Side-chain replacements in a minibinder against a DUF3782 protein

An arginine juts from a helix beside an exposed strand of the target, a bacterial DUF3782 domain-containing protein, and several side chains of the starting 88-residue minibinder gathered around it. Nothing was measured here: both the structures and the effects of the replacements were predicted by computer.

Target sequence: MVVNGKEAIAIEVKSKLSQDDVDEHLERLGKFKRLLPRYQSFNLLGAVAAMVIPGDVARYAYRKGLFVIAQSGEDLVILNDGKFKPQAW

Starting binder: HRKNMRVTIVFVIDLNTLDPKVVVYLEDEDDEEIFELDMDFSEDLEKFIEKALDALSKYVDPEELEEVYELMEDFARRLARVVKKARQ

Structure prediction before any mutation:
């Protein structure tokens, strides 16, 4: 647990979310701090966001520790329930 | 420039300040490039997006650039609304 630390969330945005998109985002998160060293002091969280999120893809992203964000109307809706435990990178 | 690179858009939010940045990945089979764009919700969103698209125009076809524009505008507008509510 980071106390008095910096936290950031990296949100990959797609029109329709696929499992390949989720896998690629996980890979990008794994190298994120190396590519952008200014974030090395951050506790980094991840999310995927899309207009269309198939249910099986949403469940996959959840299992991988990502927030799942739906773009609905004029709003953003977080699909994760209260039992969700986010992964840090 | 004649490359058709795949573009991936990632919004990065500092959860302490709620300041956003946009990280752009440009990829083809051989190369990967990444750059970060500062985004300020008090700044004209249209001007920010125009700067981003100008930077991308030499890597991405006009039709794909239109899709990138729509993706960025749609999400950025909604995110700005969420951040504004969180700061109240």
């Amino acid at each position: 647990m980071v106390v008095n630390g910096k936290e950031a969330i990296a949100i990959e945005v797609k029109s329709k979310l696929s499992q390949d998109d989720v896998d690629e985002h996980l890979e990008r998160l794994g190298k994120f701090k190396r590519l952008l060293p200014r974030y090395q002091s951050f506790n980094l969280l991840g999310a995927v966001a899309a207009m269309v999120i198939p249910g099986d893809v949403a469940r996959y992203a959840y299992r991988k520790g990502l927030f799942v964000i739906a773009q609905s109307g004029e709003d953003l809706v977080i699909l994760n329930d209260g039992k969700f435990k986010p992964q840090a990178w | 420039h004649r490359k058709n690179m795949r573009v991936t858009i990632v919004f990065v939010i500092d959860l302490n300040t709620l300041d956003p940045k946009v990280v752009v990945y440009l990829e083809d089979e051989d190369d990967e490039e990444i750059f970060e764009l500062d985004m300020d919700f008090s700044e004209d969103l249209e001007k920010f997006i125009e700067k981003a698209l100008d930077a991308l125009s030499k890597y991405v076809d006009p039709e794909e650039l239109e899709e990138v524009y729509e993706l960025m505008e749609d999400f950025a507008r909604r995110l700005a609304r969420v951040v504004k509510k969180a700061r109240q």

That arginine is target Arg28. The binder's first strand paired with the target's backbone from Glu7 to Val13, its second and third strands faced Arg28 through Tyr39, and its second helix lay across Val13 and Leu76. Each variant was made from the baseline, the best design up to that point.

1. The first variant changed binder lysine 21 to valine and tyrosine 25 to phenylalanine. On the second strand, the lysine had pressed against the like-charged target Arg38, and the tyrosine against Arg28. The pair was superior by the score and became the baseline. Val21 still touched Arg38, which gained a salt bridge to binder Asp38, while Phe25 reached target Phe32 as well as Arg28. Relief of repulsion and better aromatic packing are both plausible, but their shares cannot be separated.

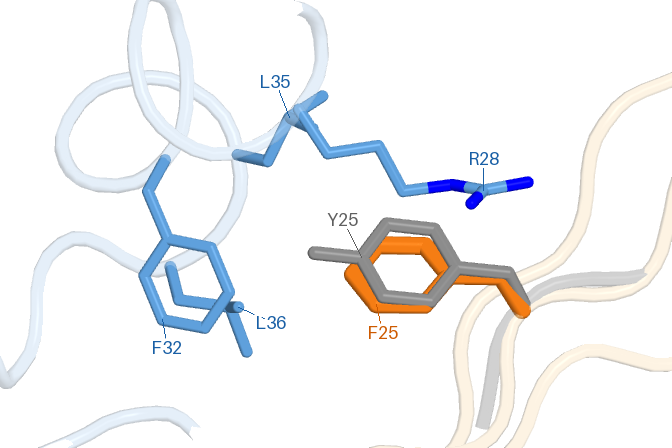
Tyrosine 25 to phenylalanine, with the old side chain gray, the new one orange, and target Arg28, Phe32, Leu35 and Leu36 blue. Each close-up shows one of several predicted models, with close polar atoms joined by dashes; a bond that most other predictions lack is treated as absent in the text.

2. In the binder's second helix, leucine 71 went to arginine and arginine 78 to lysine. The leucine had rested on target Val13 and Lys14; the arginine had lain along Gln71, Glu74, Asp75 and Leu76, hydrogen bonding to the Gly73 backbone. This combination was expected to reduce affinity. Arg71 bonded to the Val13 backbone but brought positive charge near Lys14, and Lys78 kept the Gly73 bond while losing Gln71 and Asp75. Repulsion, thinner packing or both may have been responsible.

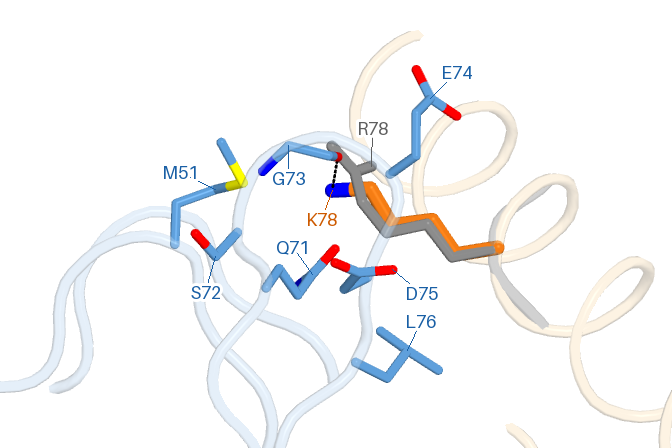
Arginine 78 to lysine, beside target Gln71, Gly73, Glu74, Asp75 and Leu76.

3. Binder aspartate 74, which only grazed target Gln71 from the same helix, was changed to phenylalanine. The replacement was predicted to be helpful and was carried into the baseline. The ring settled against target Met51 and Gln71, and neighbouring binder Phe75 traded Ile11 and Gln71 for Ala50 and Met51. It probably covered nonpolar surface that a short, charged side chain had left unused.

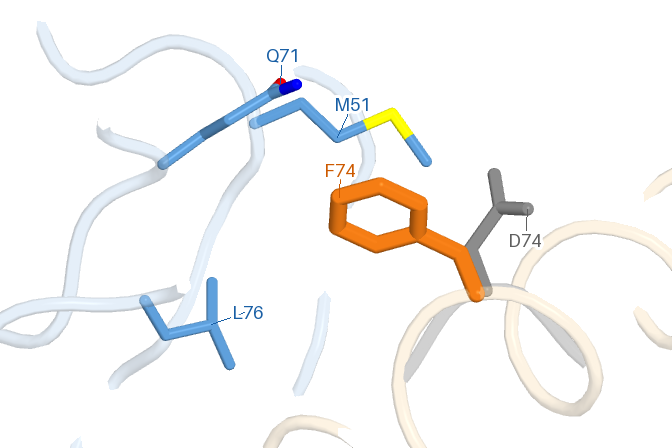
Aspartate 74 to phenylalanine, with target Met51, Gln71 and Leu76.

4. Near that helix's end, binder alanine 86, just within reach of target Ile78, became glutamate. Predicted affinity was essentially unchanged, and the baseline stood. The longer side chain did lean on Ile78, but a charged group presumably gains little from a hydrocarbon neighbour.

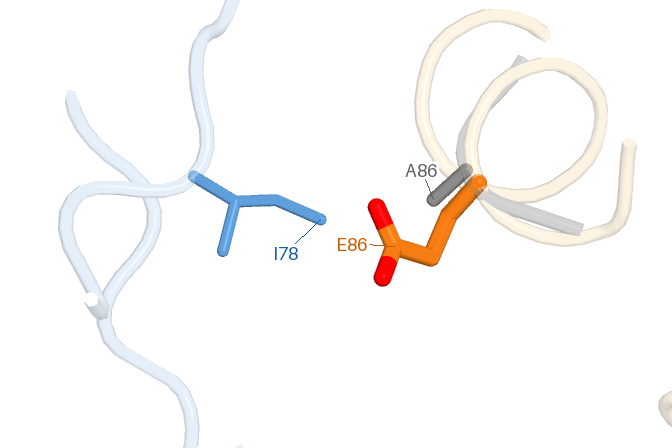
Alanine 86 to glutamate, next to target Ile78.

5. Lysine 47 to alanine altered a residue in the binder's first helix that had no lasting contact with the target. The score called it even, so the lysine stayed. Alanine made no contact either, the likely reason it mattered so little.

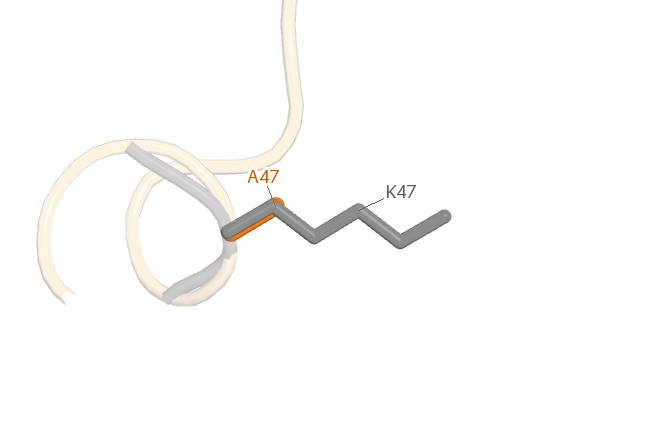
Lysine 47 to alanine, with no target residue close enough to draw.

6. Binder phenylalanine 75, nestled among target Val13, Ala49, Ala50, Met51 and Leu76, was changed to leucine. This was predicted to be harmless, though no gain, and was not kept. Leucine gave up Ala50 and Met51 but picked up Ile11, suggesting that this patch accepts an aliphatic side chain as readily as a ring.

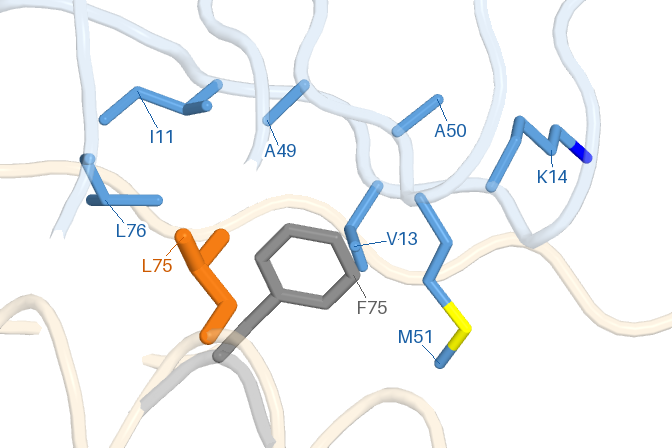
Phenylalanine 75 to leucine, among target Ile11, Val13, Ala49, Ala50, Met51 and Leu76.

7. This variant combined binder isoleucine 9 to tryptophan with glutamate 36 to tyrosine. The isoleucine had touched target Val13 and shared a backbone hydrogen bond with it; the third-strand glutamate had touched Leu36 and formed a salt bridge with Arg38. The result was far inferior by the score. Both new rings kept the side-chain packing, but the backbone bond and salt bridge vanished, and binder Thr8 and Val10 lost contacts. The bulky tryptophan may have pried the paired strands apart, although the lost charge could also have contributed.

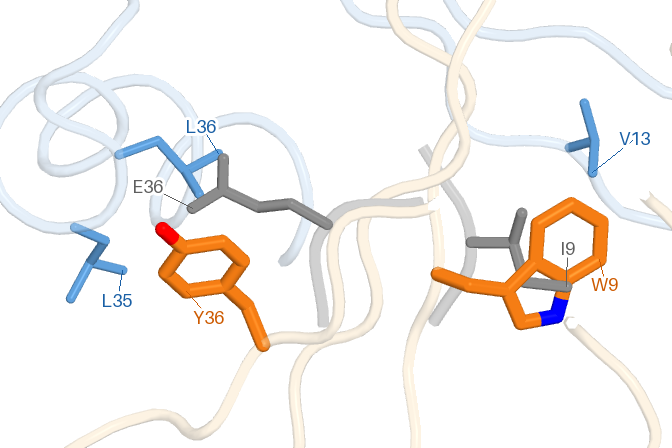
Isoleucine 9 to tryptophan and glutamate 36 to tyrosine, with the old binder laid onto the new pose beside target Val13, Leu35 and Leu36.

8. Binder arginine 2, in a loop, went to proline, and glutamate 33, on the third strand, to lysine. Neither had engaged the target steadily. Together they were predicted to be neutral and were left behind. The new residues also stayed clear of the target, which probably explains why even a charge reversal passed unnoticed.

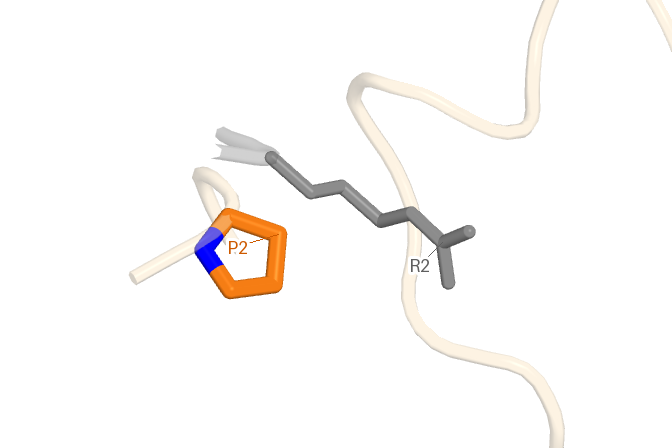
Arginine 2 to proline, with no target residue near enough to show.

9. Next came binder asparagine 16 to lysine and glutamate 32 to leucine. The loop asparagine had skimmed target Gly5, Lys6 and Glu7, while the glutamate had no stable partner on the target. The variant scored about level with the baseline and did not displace it. Lys16 only brushed Glu7, and Leu32 only brushed Leu35, so neither apparent chemical match became a firm contact.

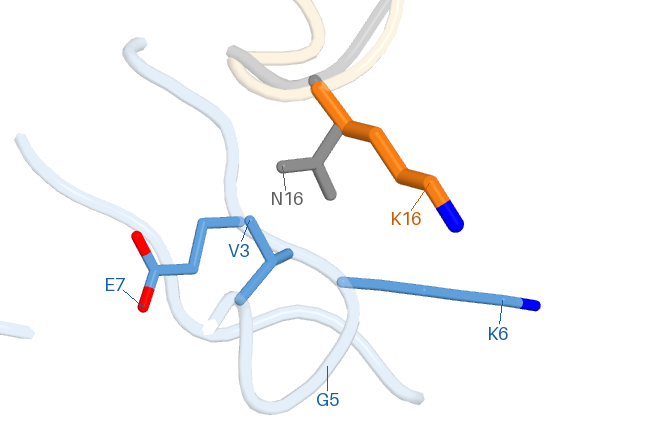
Asparagine 16 to lysine, near target Val3, Gly5, Lys6 and Glu7.

10. Binder valine 82, which sat against target Leu76, Val77 and Ile78 from the second helix, was enlarged to leucine. No real change in affinity was expected, and valine was retained. Leucine reached Ile69 but let go of Val77, apparently an even exchange of hydrophobic contacts.

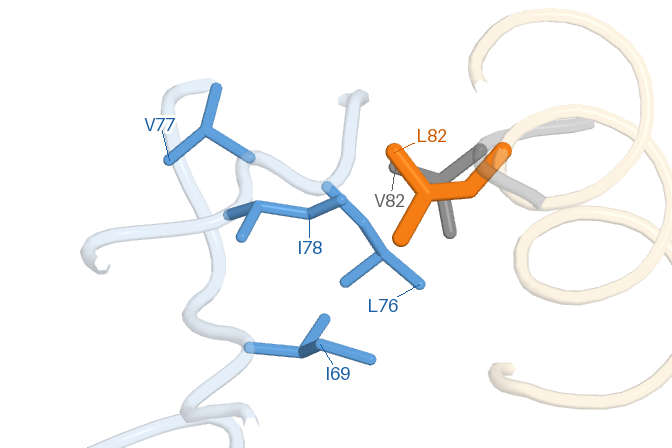
Valine 82 to leucine, with target Ile69, Leu76, Val77 and Ile78.

11. Binder valine 10 was changed to proline and glutamate 27 to serine. From the middle of the paired strand, the valine had contacted target Ala10, Ile11, Glu12, His25 and Phe32; the glutamate had formed a salt bridge with Arg28. The pair was predicted to be severely harmful. Pro10 scarcely reached Ile11 and Glu12, Ser27 lost hold of the target, and the backbone bond from binder Ile9 to target Val13 broke. Proline's constrained backbone suits a strand poorly and likely distorted the pairing, but its effect was not separated from that of the lost salt bridge.

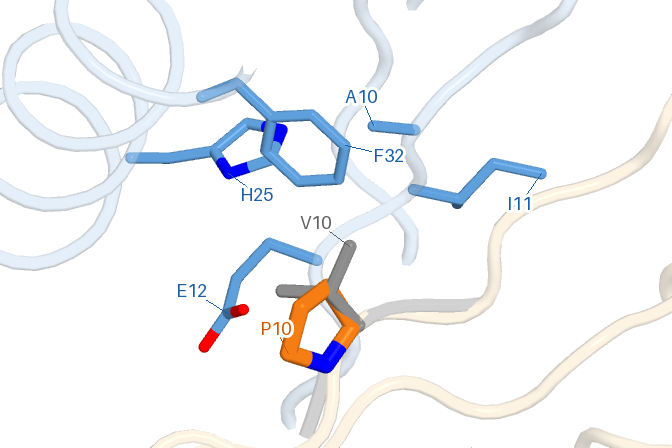
Valine 10 to proline, facing target Ala10, Ile11, Glu12, His25 and Phe32.

12. Binder proline 62, early in the second helix and out of steady contact with the target, became aspartate. The change was predicted to be harmless but brought no advantage, so it was dropped. The aspartate likewise found no partner, as would be expected away from the interface.

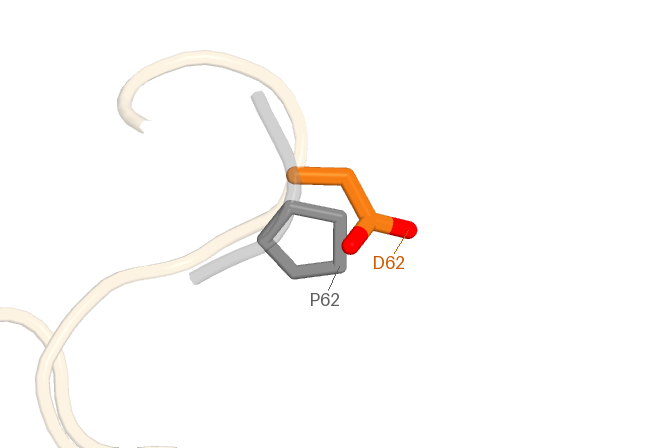
Proline 62 to aspartate, with no target residue within drawing range.

13. Glutamate 70 to arginine reversed the charge of a second-helix binder residue that had no persistent target contact. By the score it was neither superior nor inferior, and the baseline held. Arg70 glanced off target Met51, and binder Glu67 gained a hydrogen bond to Ser15, both perhaps too peripheral to count.

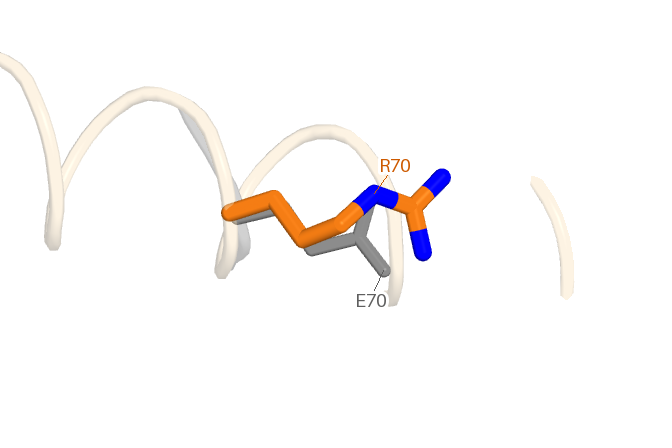
Glutamate 70 to arginine, with no target residue close enough to appear.

14. Binder isoleucine 9 went to valine and leucine 15 to isoleucine. At opposite ends of the pairing, the first had touched target Val13 and bonded to its backbone; the second had bonded to the Glu7 backbone and lain against Glu7, Ala8 and Ile9. The variant was predicted to be neutral and was not adopted. All those contacts survived, suggesting that similar aliphatic residues serve equally well while the backbone bonds hold.

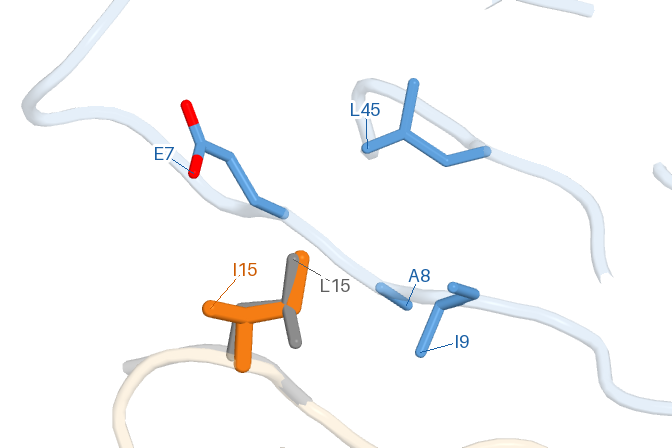
Leucine 15 to isoleucine, beside target Glu7, Ala8, Ile9 and Leu45.

15. Binder phenylalanine 25 became glutamine, and isoleucine 34 became tyrosine. The ring had lain against target Arg28 and Phe32, and the isoleucine against Leu35. These replacements proved inferior by the score. Gln25 hydrogen bonded to Arg28 but lost Phe32, and binder Glu27 lost its salt bridge to Arg28, while Tyr34 kept Leu35. A polar bond may have been poor compensation for aromatic packing, though the tyrosine could share the blame.

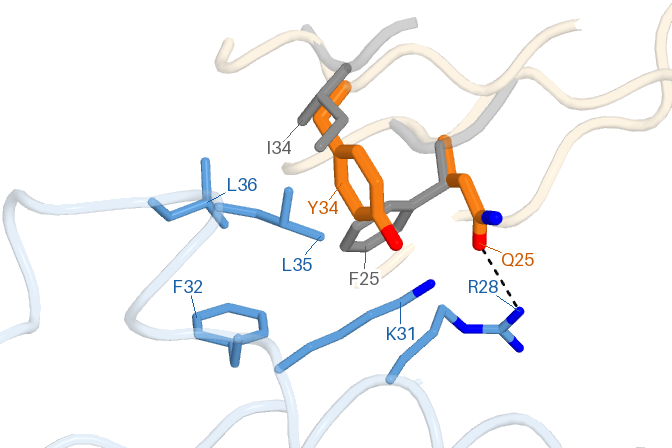
Phenylalanine 25 to glutamine and isoleucine 34 to tyrosine, with target Arg28, Lys31, Phe32, Leu35 and Leu36.

16. Binder valine 12 was changed to isoleucine and valine 82 to tyrosine. The former had nestled against target Ala10, Phe32 and Tyr39, the latter against Leu76, Val77 and Ile78. A reduction in affinity was expected from the pair. Ile12 kept the same partners, whereas Tyr82 had no steady target contact. Since leucine had been tolerated there, the ring may simply have been too large, although neither replacement was tried alone.

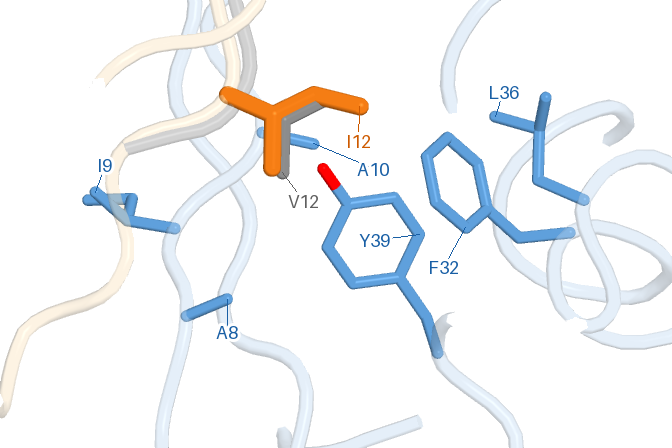
Valine 12 to isoleucine, with target Ala10, Phe32, Leu36 and Tyr39.

The best design overall was variant 3, carrying lysine 21 to valine, tyrosine 25 to phenylalanine and aspartate 74 to phenylalanine. It was far superior to the start by the score, and its interface was predicted with confidence.

Final binder: HRKNMRVTIVFVIDLNTLDPVVVVFLEDEDDEEIFELDMDFSEDLEKFIEKALDALSKYVDPEELEEVYELMEFFARRLARVVKKARQ

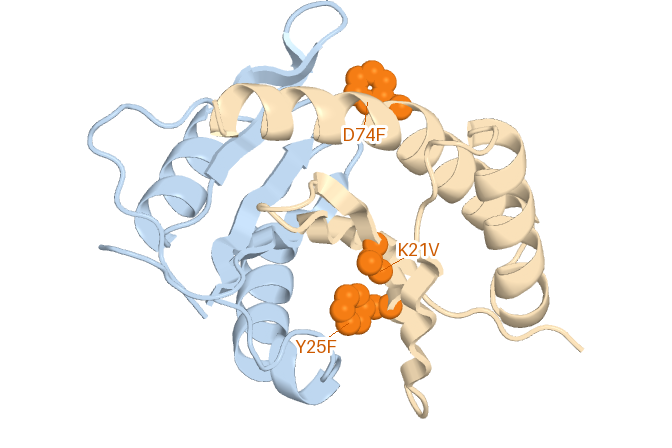
The final complex, with the target pale blue, the binder pale orange and the side chains that differ from the start as orange spheres.

For this target, the predictions favor an unbroken strand pairing, with binder residues 9, 11, 13 and 15 bonded to the backbone of target Val13, Ile11, Ile9 and Glu7, and compact aliphatic side chains at binder 9, 10, 12 and 15. They also favor a hydrophobic face on the binder's second helix: phenylalanine at 74 against target Met51, the only gain traced to a single replacement, with phenylalanine or leucine at 75 and valine or leucine at 82 near target Leu76. Evidence from paired replacements supports phenylalanine at binder 25 beside target Arg28 and Phe32, valine at 21, leucine at 71, arginine at 78, and glutamates at 27 and 36 facing target Arg28 and Arg38. The same pairs caution against proline or great bulk in the paired strand, tyrosine at 82, and positive charge beside target Lys14 or Arg38. Changes at the rim or away from the interface offered no predicted gain.